The target is anaphase-promoting complex subunit 10 from Blastocystis hominis, and the binder is an 85-residue minibinder.

Target sequence: MDSTENISSEATWVVSSAELDHGVGNMIDGNIATYWQSNGEGPHVIEIHFASRKIITCIRFYISYATDTTYSPLLISVLYGDDGSTFQEYETFQVGEINDWYTLQTTVDGEPLKAFSLQVVISEMHHSGKNTRLRQVEIISPKESSSTSLDLFTYSDPYLNTFLSIR

Starting binder, the first baseline: SKAERQALIERLRKFQLFQLYIIRKLEEKIDSGKKSSKKSKEALEKMEKAYQEVNKQANEFEKGAPADAVLKARDKFLDILEQYQ

Computed backbone of the complex, before any changes:
Amino acid sequence: MDSTENISSEATWVVSSAELDHGVGNMIDGNIATYWQSNGEGPHVIEIHFASRKIITCIRFYISYATDTTYSPLLISVLYGDDGSTFQEYETFQVGEINDWYTLQTTVDGEPLKAFSLQVVISEMHHSGKNTRLRQVEIISPKESSSTSLDLFTYSDPYLNTFLSIR
Amino acid sequence: SKAERQALIERLRKFQLFQLYIIRKLEEKIDSGKKSSKKSKEALEKMEKAYQEVNKQANEFEKGAPADAVLKARDKFLDILEQYQ
């Protein structure tokens, strides 16, 4: 994973519902002890929006069935979209009784997923639960090479070029 | 109050979606060559930084921080948008 990074904090996160004190920030804070919890009618939807099209190599979900029980997700759909309100399904999958990271690869036969937006739809929870939790969601993207960044700095603000020359 | 805080959070999230729409449209025009000036690229860079600050401060506000910082961040983005036009 030398060339990847978690870009969750770059996105705007909008959820279909949230219990007070269990909002979207609890899914992206790097703390598996905190969680987002829904409190509305299902299916439960997480929308993730980036300022630019991102290359996404995988999406990681931290799930603790032992702790969350009827709130633990069972059936998850991931969708993606470009430049609007329309979404295409990437994959629908079931999550077992796990207490660990679940990793969804979003690279198929060498073609990484590219999207401005993602949707995570949780349509079923274990034991027919009505509401759900997620403790972390990480959107993983490739890092840009440092040798490429020199050209970017030469096209940027003149004060930045001065700053770089001092180093 | 908690209800007022929640209502502002929801408005801020809608504002963030507006910010993303503006940024995506400017980026699209720059990529297509319709707006390729140094001014346009600098505006895009400034808007992206301001968006990230609004996002950061909105998350802090949701956790209980005072509204001052997020509203200042919102206004900075609006100032950049006004100057670019």

Every structure and outcome here is computed, not measured, so read each statement about binding as a prediction drawn from a model.

Trial 1: L17→F / R24→V

Both residues sit in the binder's helix 1. In the baseline, L17 rests against the target's H49, while R24 hydrogen-bonds to the backbone of F50 and F116 and to S117, and also lies along F116. Engagement of the target by the L17→F/R24→V variant is predicted to wane severely, so the baseline stays. The model settles on no reliable placement, leaving no new contacts to read. Valine can't replace arginine's hydrogen bonds, which may contribute, but the pair doesn't show which mutation does the damage.

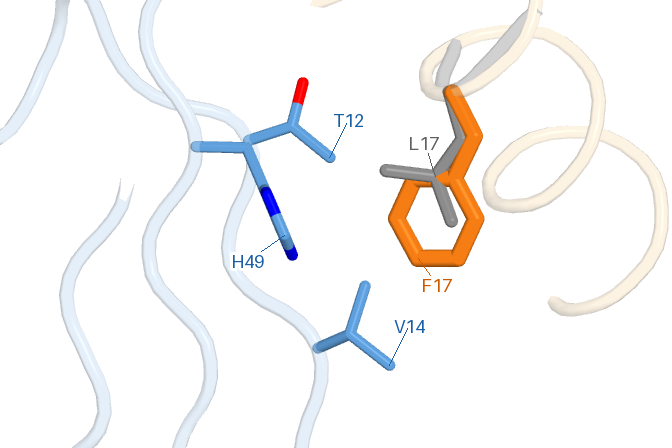
Close-up of L17→F laid onto the earlier design's pose, with the old side chain gray, the new one orange and the target's T12, V14 and H49 blue. The close-ups each come from a single predicted structure, whose polar contacts are dashed; the discussion ignores those that don't recur across predictions.

Trial 2: L20→F / E62→N

L20, in helix 1, fills a spot against the target's H49, F50 and A51. E62, in helix 2, makes only light contact with the target's G23, V24 and G25. There is reason to expect that L20→F/E62→N makes binding to the target much weaker, and the baseline is kept. Again the model can't place the complex dependably. Phenylalanine may be too bulky for the space leucine fills, though the loss of E62's charge could matter too.

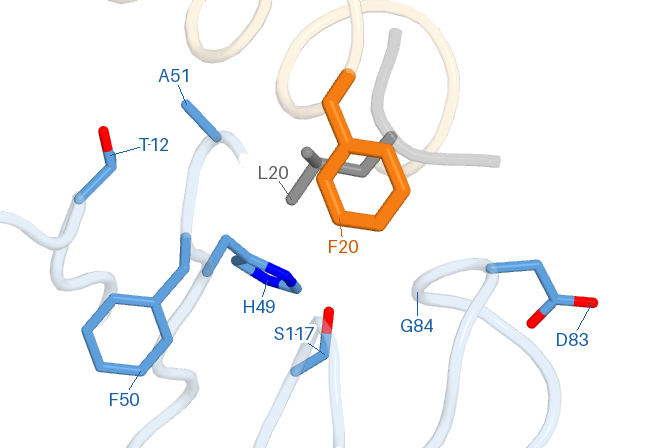
Close-up of L20→F with the target's T12, H49, F50, A51, D83, G84 and S117.

Trial 3: R24→Q

This mutation takes R24 alone, with its hydrogen bonds to the backbone of F50 and F116 and to S117 on the target. As far as binding the target goes, R24→Q is predicted to be detrimental, a plain loss rather than a collapse. The baseline doesn't change. The binder shifts, and Q24 keeps its contact with F116 but none of the hydrogen bonds. Glutamine is polar but shorter and uncharged, which probably leaves it a poor stand-in.

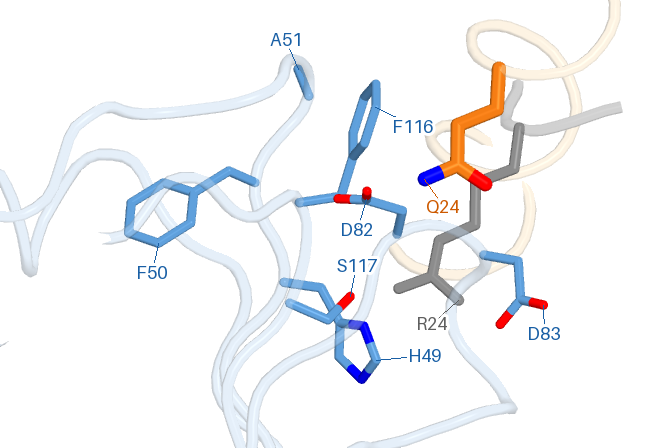
Close-up of R24→Q with the target's H49, F50, A51, D82, D83, F116 and S117.

Trial 4: N59→D

N59 is in helix 2, where it just grazes the target's I28. Engagement of the target by the N59→D variant is predicted to wane drastically, and the baseline carries on without it. No dependable pose comes out, so the new contacts are unknown. The mutation swaps a neutral side chain for a negative one of similar size, so a charge beside greasy I28 is the likeliest culprit, though such a light contact hardly accounts for so large a drop.

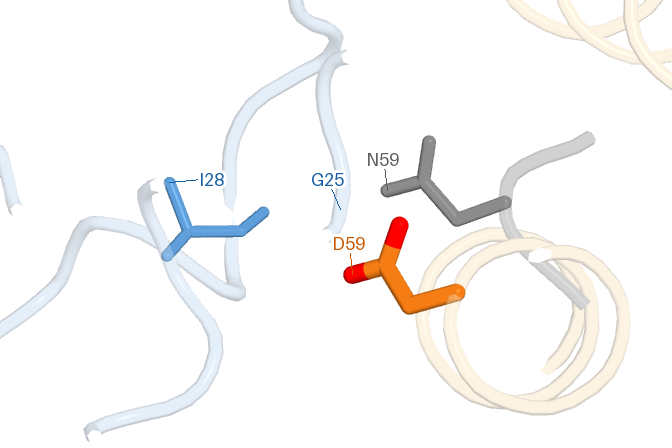
Close-up of N59→D with the target's G25 and I28.

Trial 5: L20→E

Here L20 changes by itself, the leucine that lies against the target's H49, F50 and A51. There is reason to expect that L20→E makes binding to the target far weaker, so the baseline stands. The model finds no trustworthy pose. Glutamate puts a negative charge where a nonpolar side chain had been touching F50 and A51, and that mismatch is the probable reason.

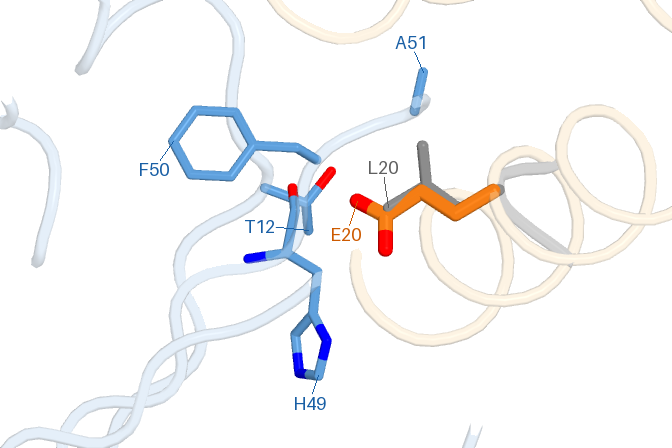
Close-up of L20→E laid onto the earlier design's pose, with the target's T12, H49, F50 and A51.

Trial 6: Y51→L

Y51, in helix 2, hydrogen-bonds to the backbone of the target's E10 and T12 and to T12's side chain. As far as binding the target goes, Y51→L is predicted to be about neutral, and the baseline is retained. L51 only brushes T12 and A51, but the binder moves: R5 forms a salt bridge with the target's D21, and N55 picks up T12. In exchange, Q16 loses its hydrogen bond to T12, L20 its contact with F50, and N55 its bond to S9's backbone. The gains elsewhere may offset the lost tyrosine bonds.

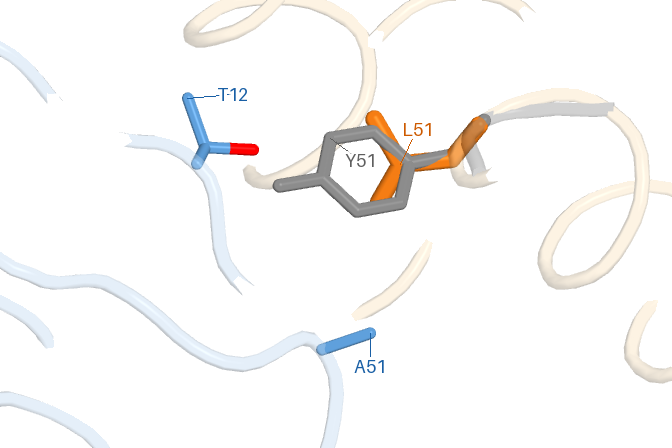
Close-up of Y51→L, the old binder laid onto the new pose, with the target's T12 and A51.

Trial 7: A3→G

A3 is near the start of helix 1 and has no lasting contact with the target. Engagement of the target by the A3→G variant is predicted to intensify, a plain gain, and the mutation joins the baseline. G3 doesn't touch the target either. The pose shifts, and at helix 2 E62 now rests against V24 while K63 forms a salt bridge with the target's D29. Those contacts fit a better score for the whole complex, but they don't explain how a change at position 3 brings them about.

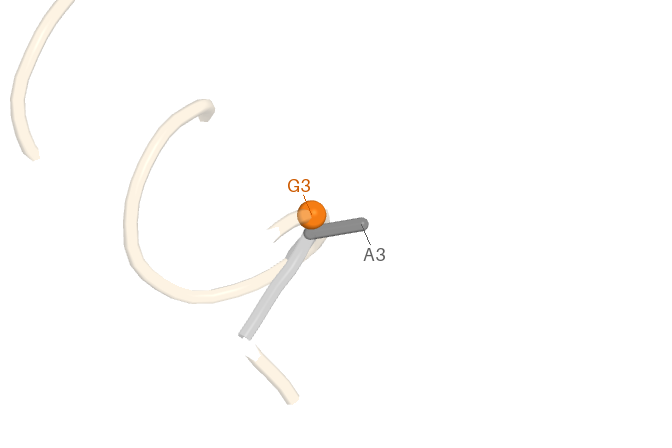
Close-up of A3→G, the old binder laid onto the new pose, with no target residue near enough to be drawn.

Trial 8: Q52→Y

Q52, in helix 2, hydrogen-bonds to the backbone of the target's E10. There is reason to expect that Q52→Y makes binding to the target neither clearly stronger nor clearly weaker, so the baseline remains. Y52 lies against E10 without that hydrogen bond. As the pose moves, K2 gains a salt bridge with D21 and Y51 reaches A51, but N55 loses its bond to A11's backbone and E62 its contacts with G23 and V24. The gains and losses plausibly cancel.

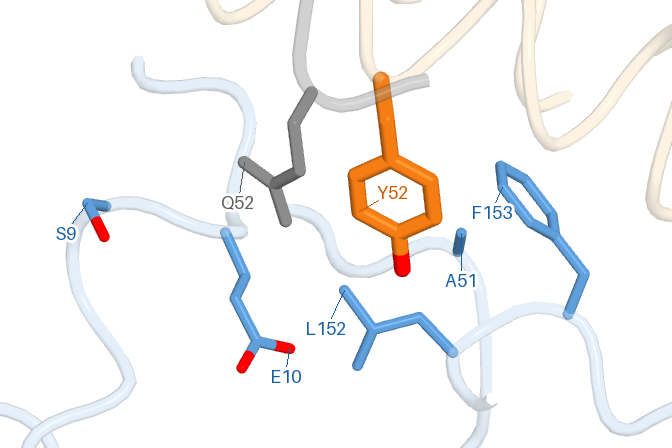
Close-up of Q52→Y with the target's S9, E10, A51, L152 and F153.

Trial 9: L20→I

Position 20 again, where leucine contacts the target's H49, F50 and A51. As far as binding the target goes, L20→I is predicted to be strongly beneficial, and it enters the baseline. I20 touches the same three residues. Around it, K2 forms a salt bridge with D21, I23 meets A51 and R24 hydrogen-bonds to S117, while Q16 gives up its bond to T12. Isoleucine is as greasy as leucine but branches differently, so a better fit of shape is a reasonable guess.

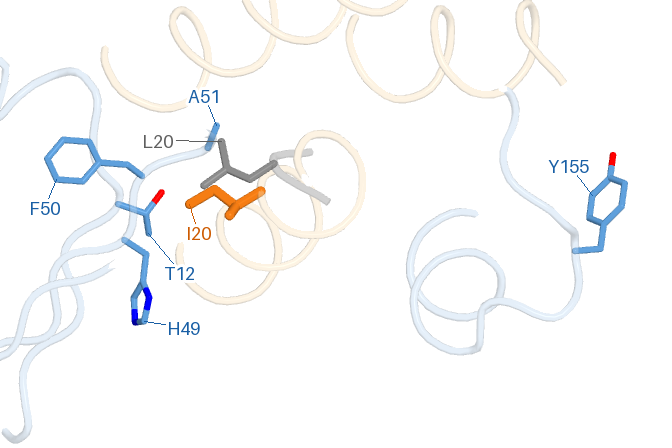
Close-up of L20→I with the target's T12, H49, F50, A51 and Y155.

Trial 10: F15→R

F15, in helix 1, has slight contact with the target's F163 and I166. Engagement of the target by the F15→R variant is predicted to wane sharply, and the baseline holds. R15 now sits lightly by the target's R167. K2 meets D21, R13 meets V24 and Q16 regains its hydrogen bond to T12, but K63's salt bridge with D29 goes. Trading a greasy ring for a positive charge near another positive charge likely hurts.

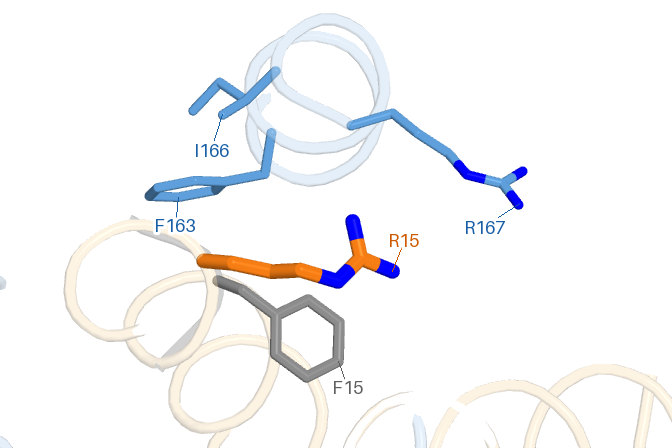
Close-up of F15→R with the target's F163, I166 and R167.

Trial 11: E62→H

In the current baseline, E62 rests on the target's G23 and hydrogen-bonds to the backbone of V24 and G25. There is reason to expect that E62→H makes binding to the target much weaker, and the baseline is unchanged. H62 holds no lasting contact. K2 also leaves L20 and K63 loses its salt bridge with D29, with only R13's new contact with V14 in return. Histidine lacks glutamate's negative charge, and here it doesn't recover the backbone bonds.

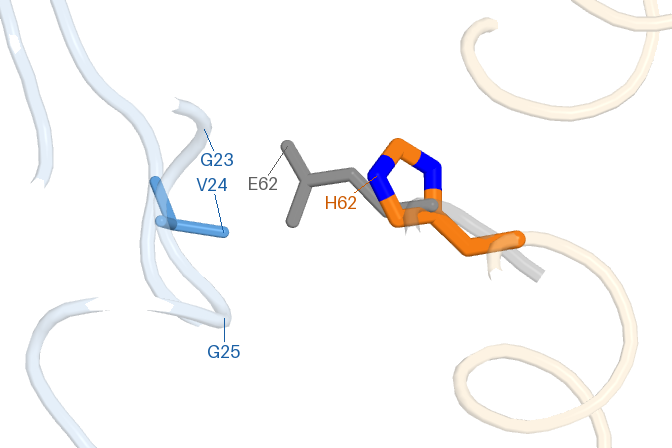
Close-up of E62→H with the target's G23, V24 and G25.

Trial 12: I20→A / R74→T

I20 fills the spot by the target's H49, F50 and A51; R74, in helix 3, has no steady target contact. As far as binding the target goes, I20→A/R74→T is predicted to be severely detrimental, so the baseline stays put. No pose is reliable enough to read. Alanine is much smaller and probably leaves the spot underfilled, but R74→T can't be ruled out as a contributor.

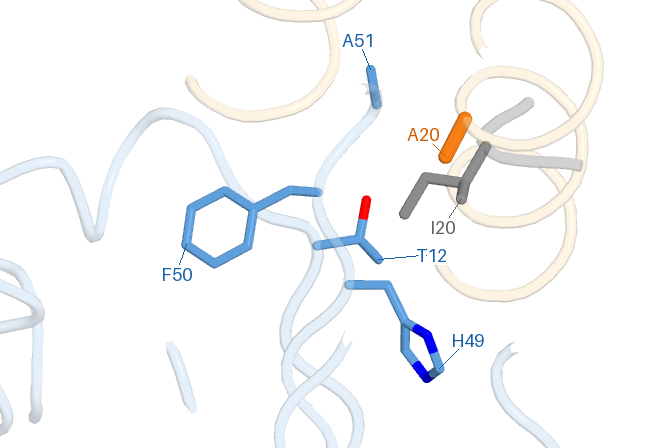
Close-up of I20→A with the target's T12, H49, F50 and A51.

Trial 13: Y51→E

Y51 now lies against the target's A51 as well as bonding to T12 and to the backbone of E10 and T12. Engagement of the target by the Y51→E variant is predicted to wane badly, and the baseline is kept. E51 has only faint contact with E10, T12 and A51, and N55 loses its bond to S9's backbone. Since leucine at this position costs little in an earlier baseline, the new negative charge near the target's E10 is a likelier problem than the missing tyrosine alone.

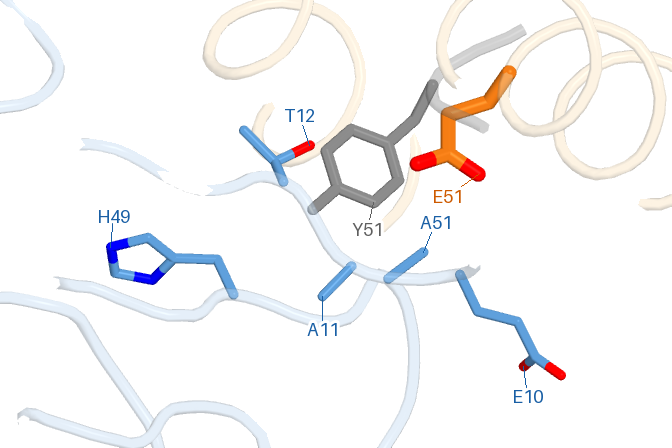
Close-up of Y51→E with the target's E10, A11, T12, H49 and A51.

Trial 14: E62→D

E62 still rests on G23 and bonds to the backbone of V24 and G25. There is reason to expect that E62→D makes binding to the target stronger, by a plain margin, and the mutation is carried forward. D62 keeps all those contacts. The pose shifts, K63 comes to rest on G25, and K2 loses its salt bridge with D21. Aspartate keeps the charge on a shorter side chain, which may suit this close approach to glycine.

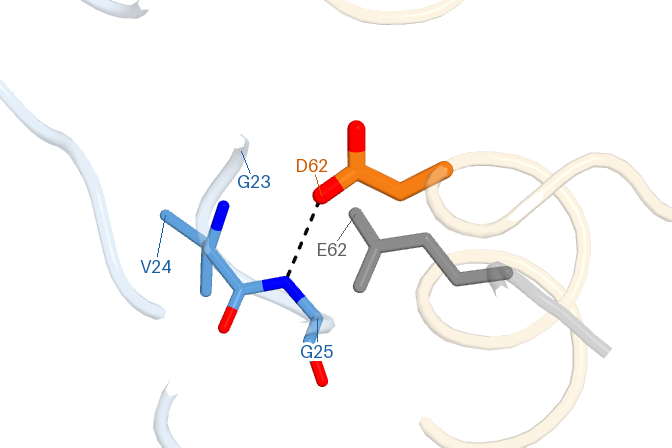
Close-up of E62→D with the target's G23, V24 and G25.

Trial 15: K25→Q

K25 is in helix 1 and has no steady contact with the target. As far as binding the target goes, K25→Q is predicted to be about neutral, so the baseline doesn't move. Q25 has no steady contact either, and nothing else at the interface changes. Removing a positive charge here seems to matter little.

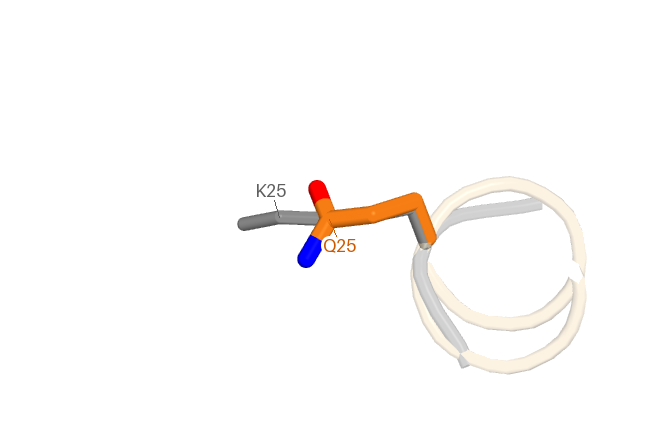
Close-up of K25→Q, with no target residue near enough to be drawn.

Trial 16: R5→K

R5, in helix 1, has no steady target contact in this baseline. Engagement of the target by the R5→K variant is predicted to persist nearly unchanged, and the baseline keeps its arginine. K5 settles against the target's L20 as the pose shifts. Both side chains are long and positively charged, which probably makes them close to interchangeable.

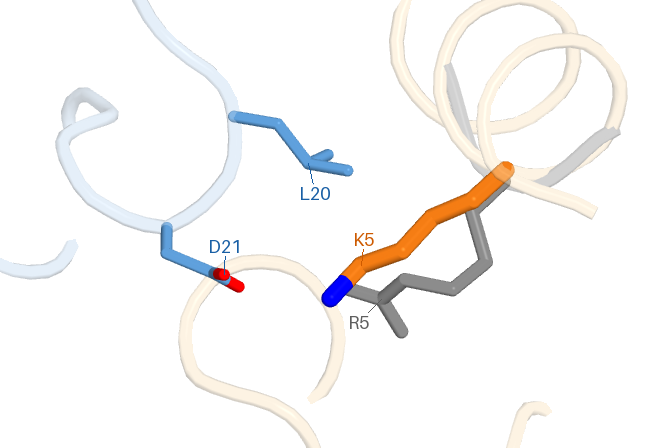
Close-up of R5→K, the old binder laid onto the new pose, with the target's L20 and D21.

Trial 17: N55→S

N55, in helix 2, hydrogen-bonds to the backbone of the target's S9, E10 and A11. There is reason to expect that N55→S makes binding to the target weaker, a plain loss, and the baseline stays. S55 keeps only the bond to S9, and after the shift Q52 loses its own bond to E10's backbone. Serine is polar but shorter, so it probably can't cover as much of this stretch.

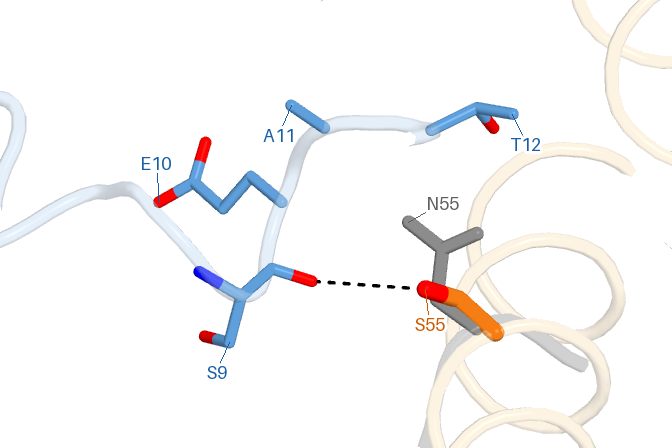
Close-up of N55→S with the target's S9, E10, A11 and T12.

Trial 18: R13→V / K29→D

Both are in helix 1. R13 lightly touches the target's T12, W13, V14, V24 and G25, while K29 has no steady contact. As far as binding the target goes, R13→V/K29→D is predicted to be beneficial, a plain gain, and both mutations join the baseline. V13 sits firmly against V14, D29 still touches nothing steadily, R24 reaches A51, and Y51 loses its bond to E10's backbone. A greasy side chain suits V14, but the pair leaves the credit unassigned.

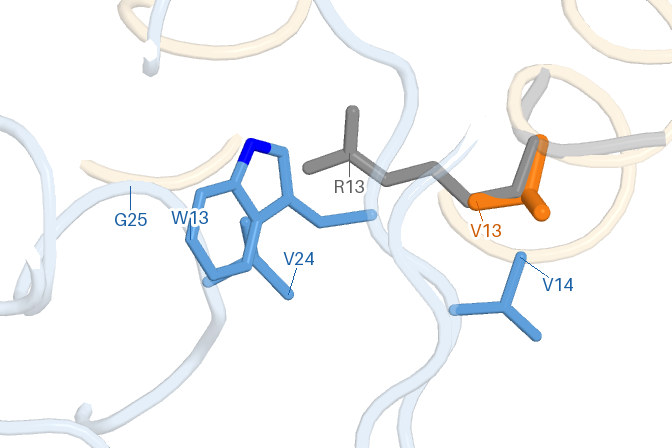
Close-up of R13→V with the target's W13, V14, V24 and G25.

What this target wants

The last baseline is the best design overall, predicted to bind far more strongly than the start. It carries A3→G, R13→V, L20→I, K29→D and E62→D.

Final binder: SKGERQALIERLVKFQLFQIYIIRKLEEDIDSGKKSSKKSKEALEKMEKAYQEVNKQANEFDKGAPADAVLKARDKFLDILEQYQ

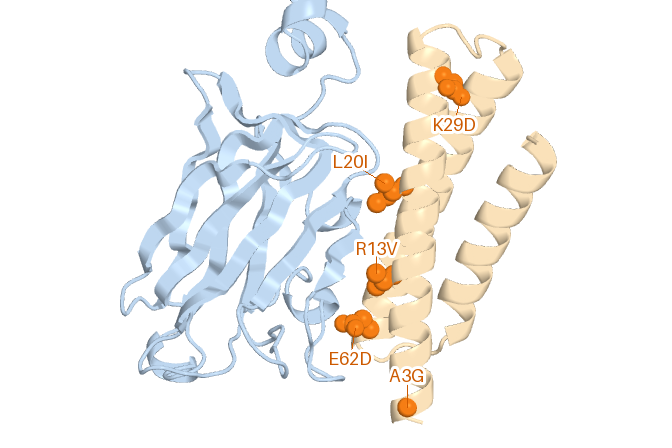
The whole final complex, with the target pale blue, the binder pale orange and the side chains that differ from the start as orange spheres.

The predictions favor a greasy strip along helix 1. Position 20 matters most clearly: it wants a mid-sized branched side chain against H49, F50 and A51, with isoleucine ahead of leucine. Glutamate fails there by itself; phenylalanine and alanine fail too, but each with a second mutation. L17 and V13 extend the strip across T12, V14 and H49, though neither position was tested alone. F15 is better left aromatic than made positive near R167.

At position 24, keep arginine. It bonds to the backbone of F50 and F116 and to S117, and in the final model it also pairs with D83. Glutamine does worse.

Helix 2 supplies the polar half. Position 62 wants a short acid that reaches the backbone of V24 and G25; histidine loses that hold. N55 beats serine along the S9 to A11 stretch. Position 51 suits tyrosine and tolerated leucine in the starting design, but an acid near E10 is a poor choice. N59 shouldn't become aspartate. K63 is worth keeping for its salt bridge with D29, though it was never varied.

Some positions look forgiving: 52 takes glutamine or tyrosine, 5 takes arginine or lysine, and 25 takes lysine or glutamine. The gain from glycine at position 3 is a useful caution, because the contacts don't explain it.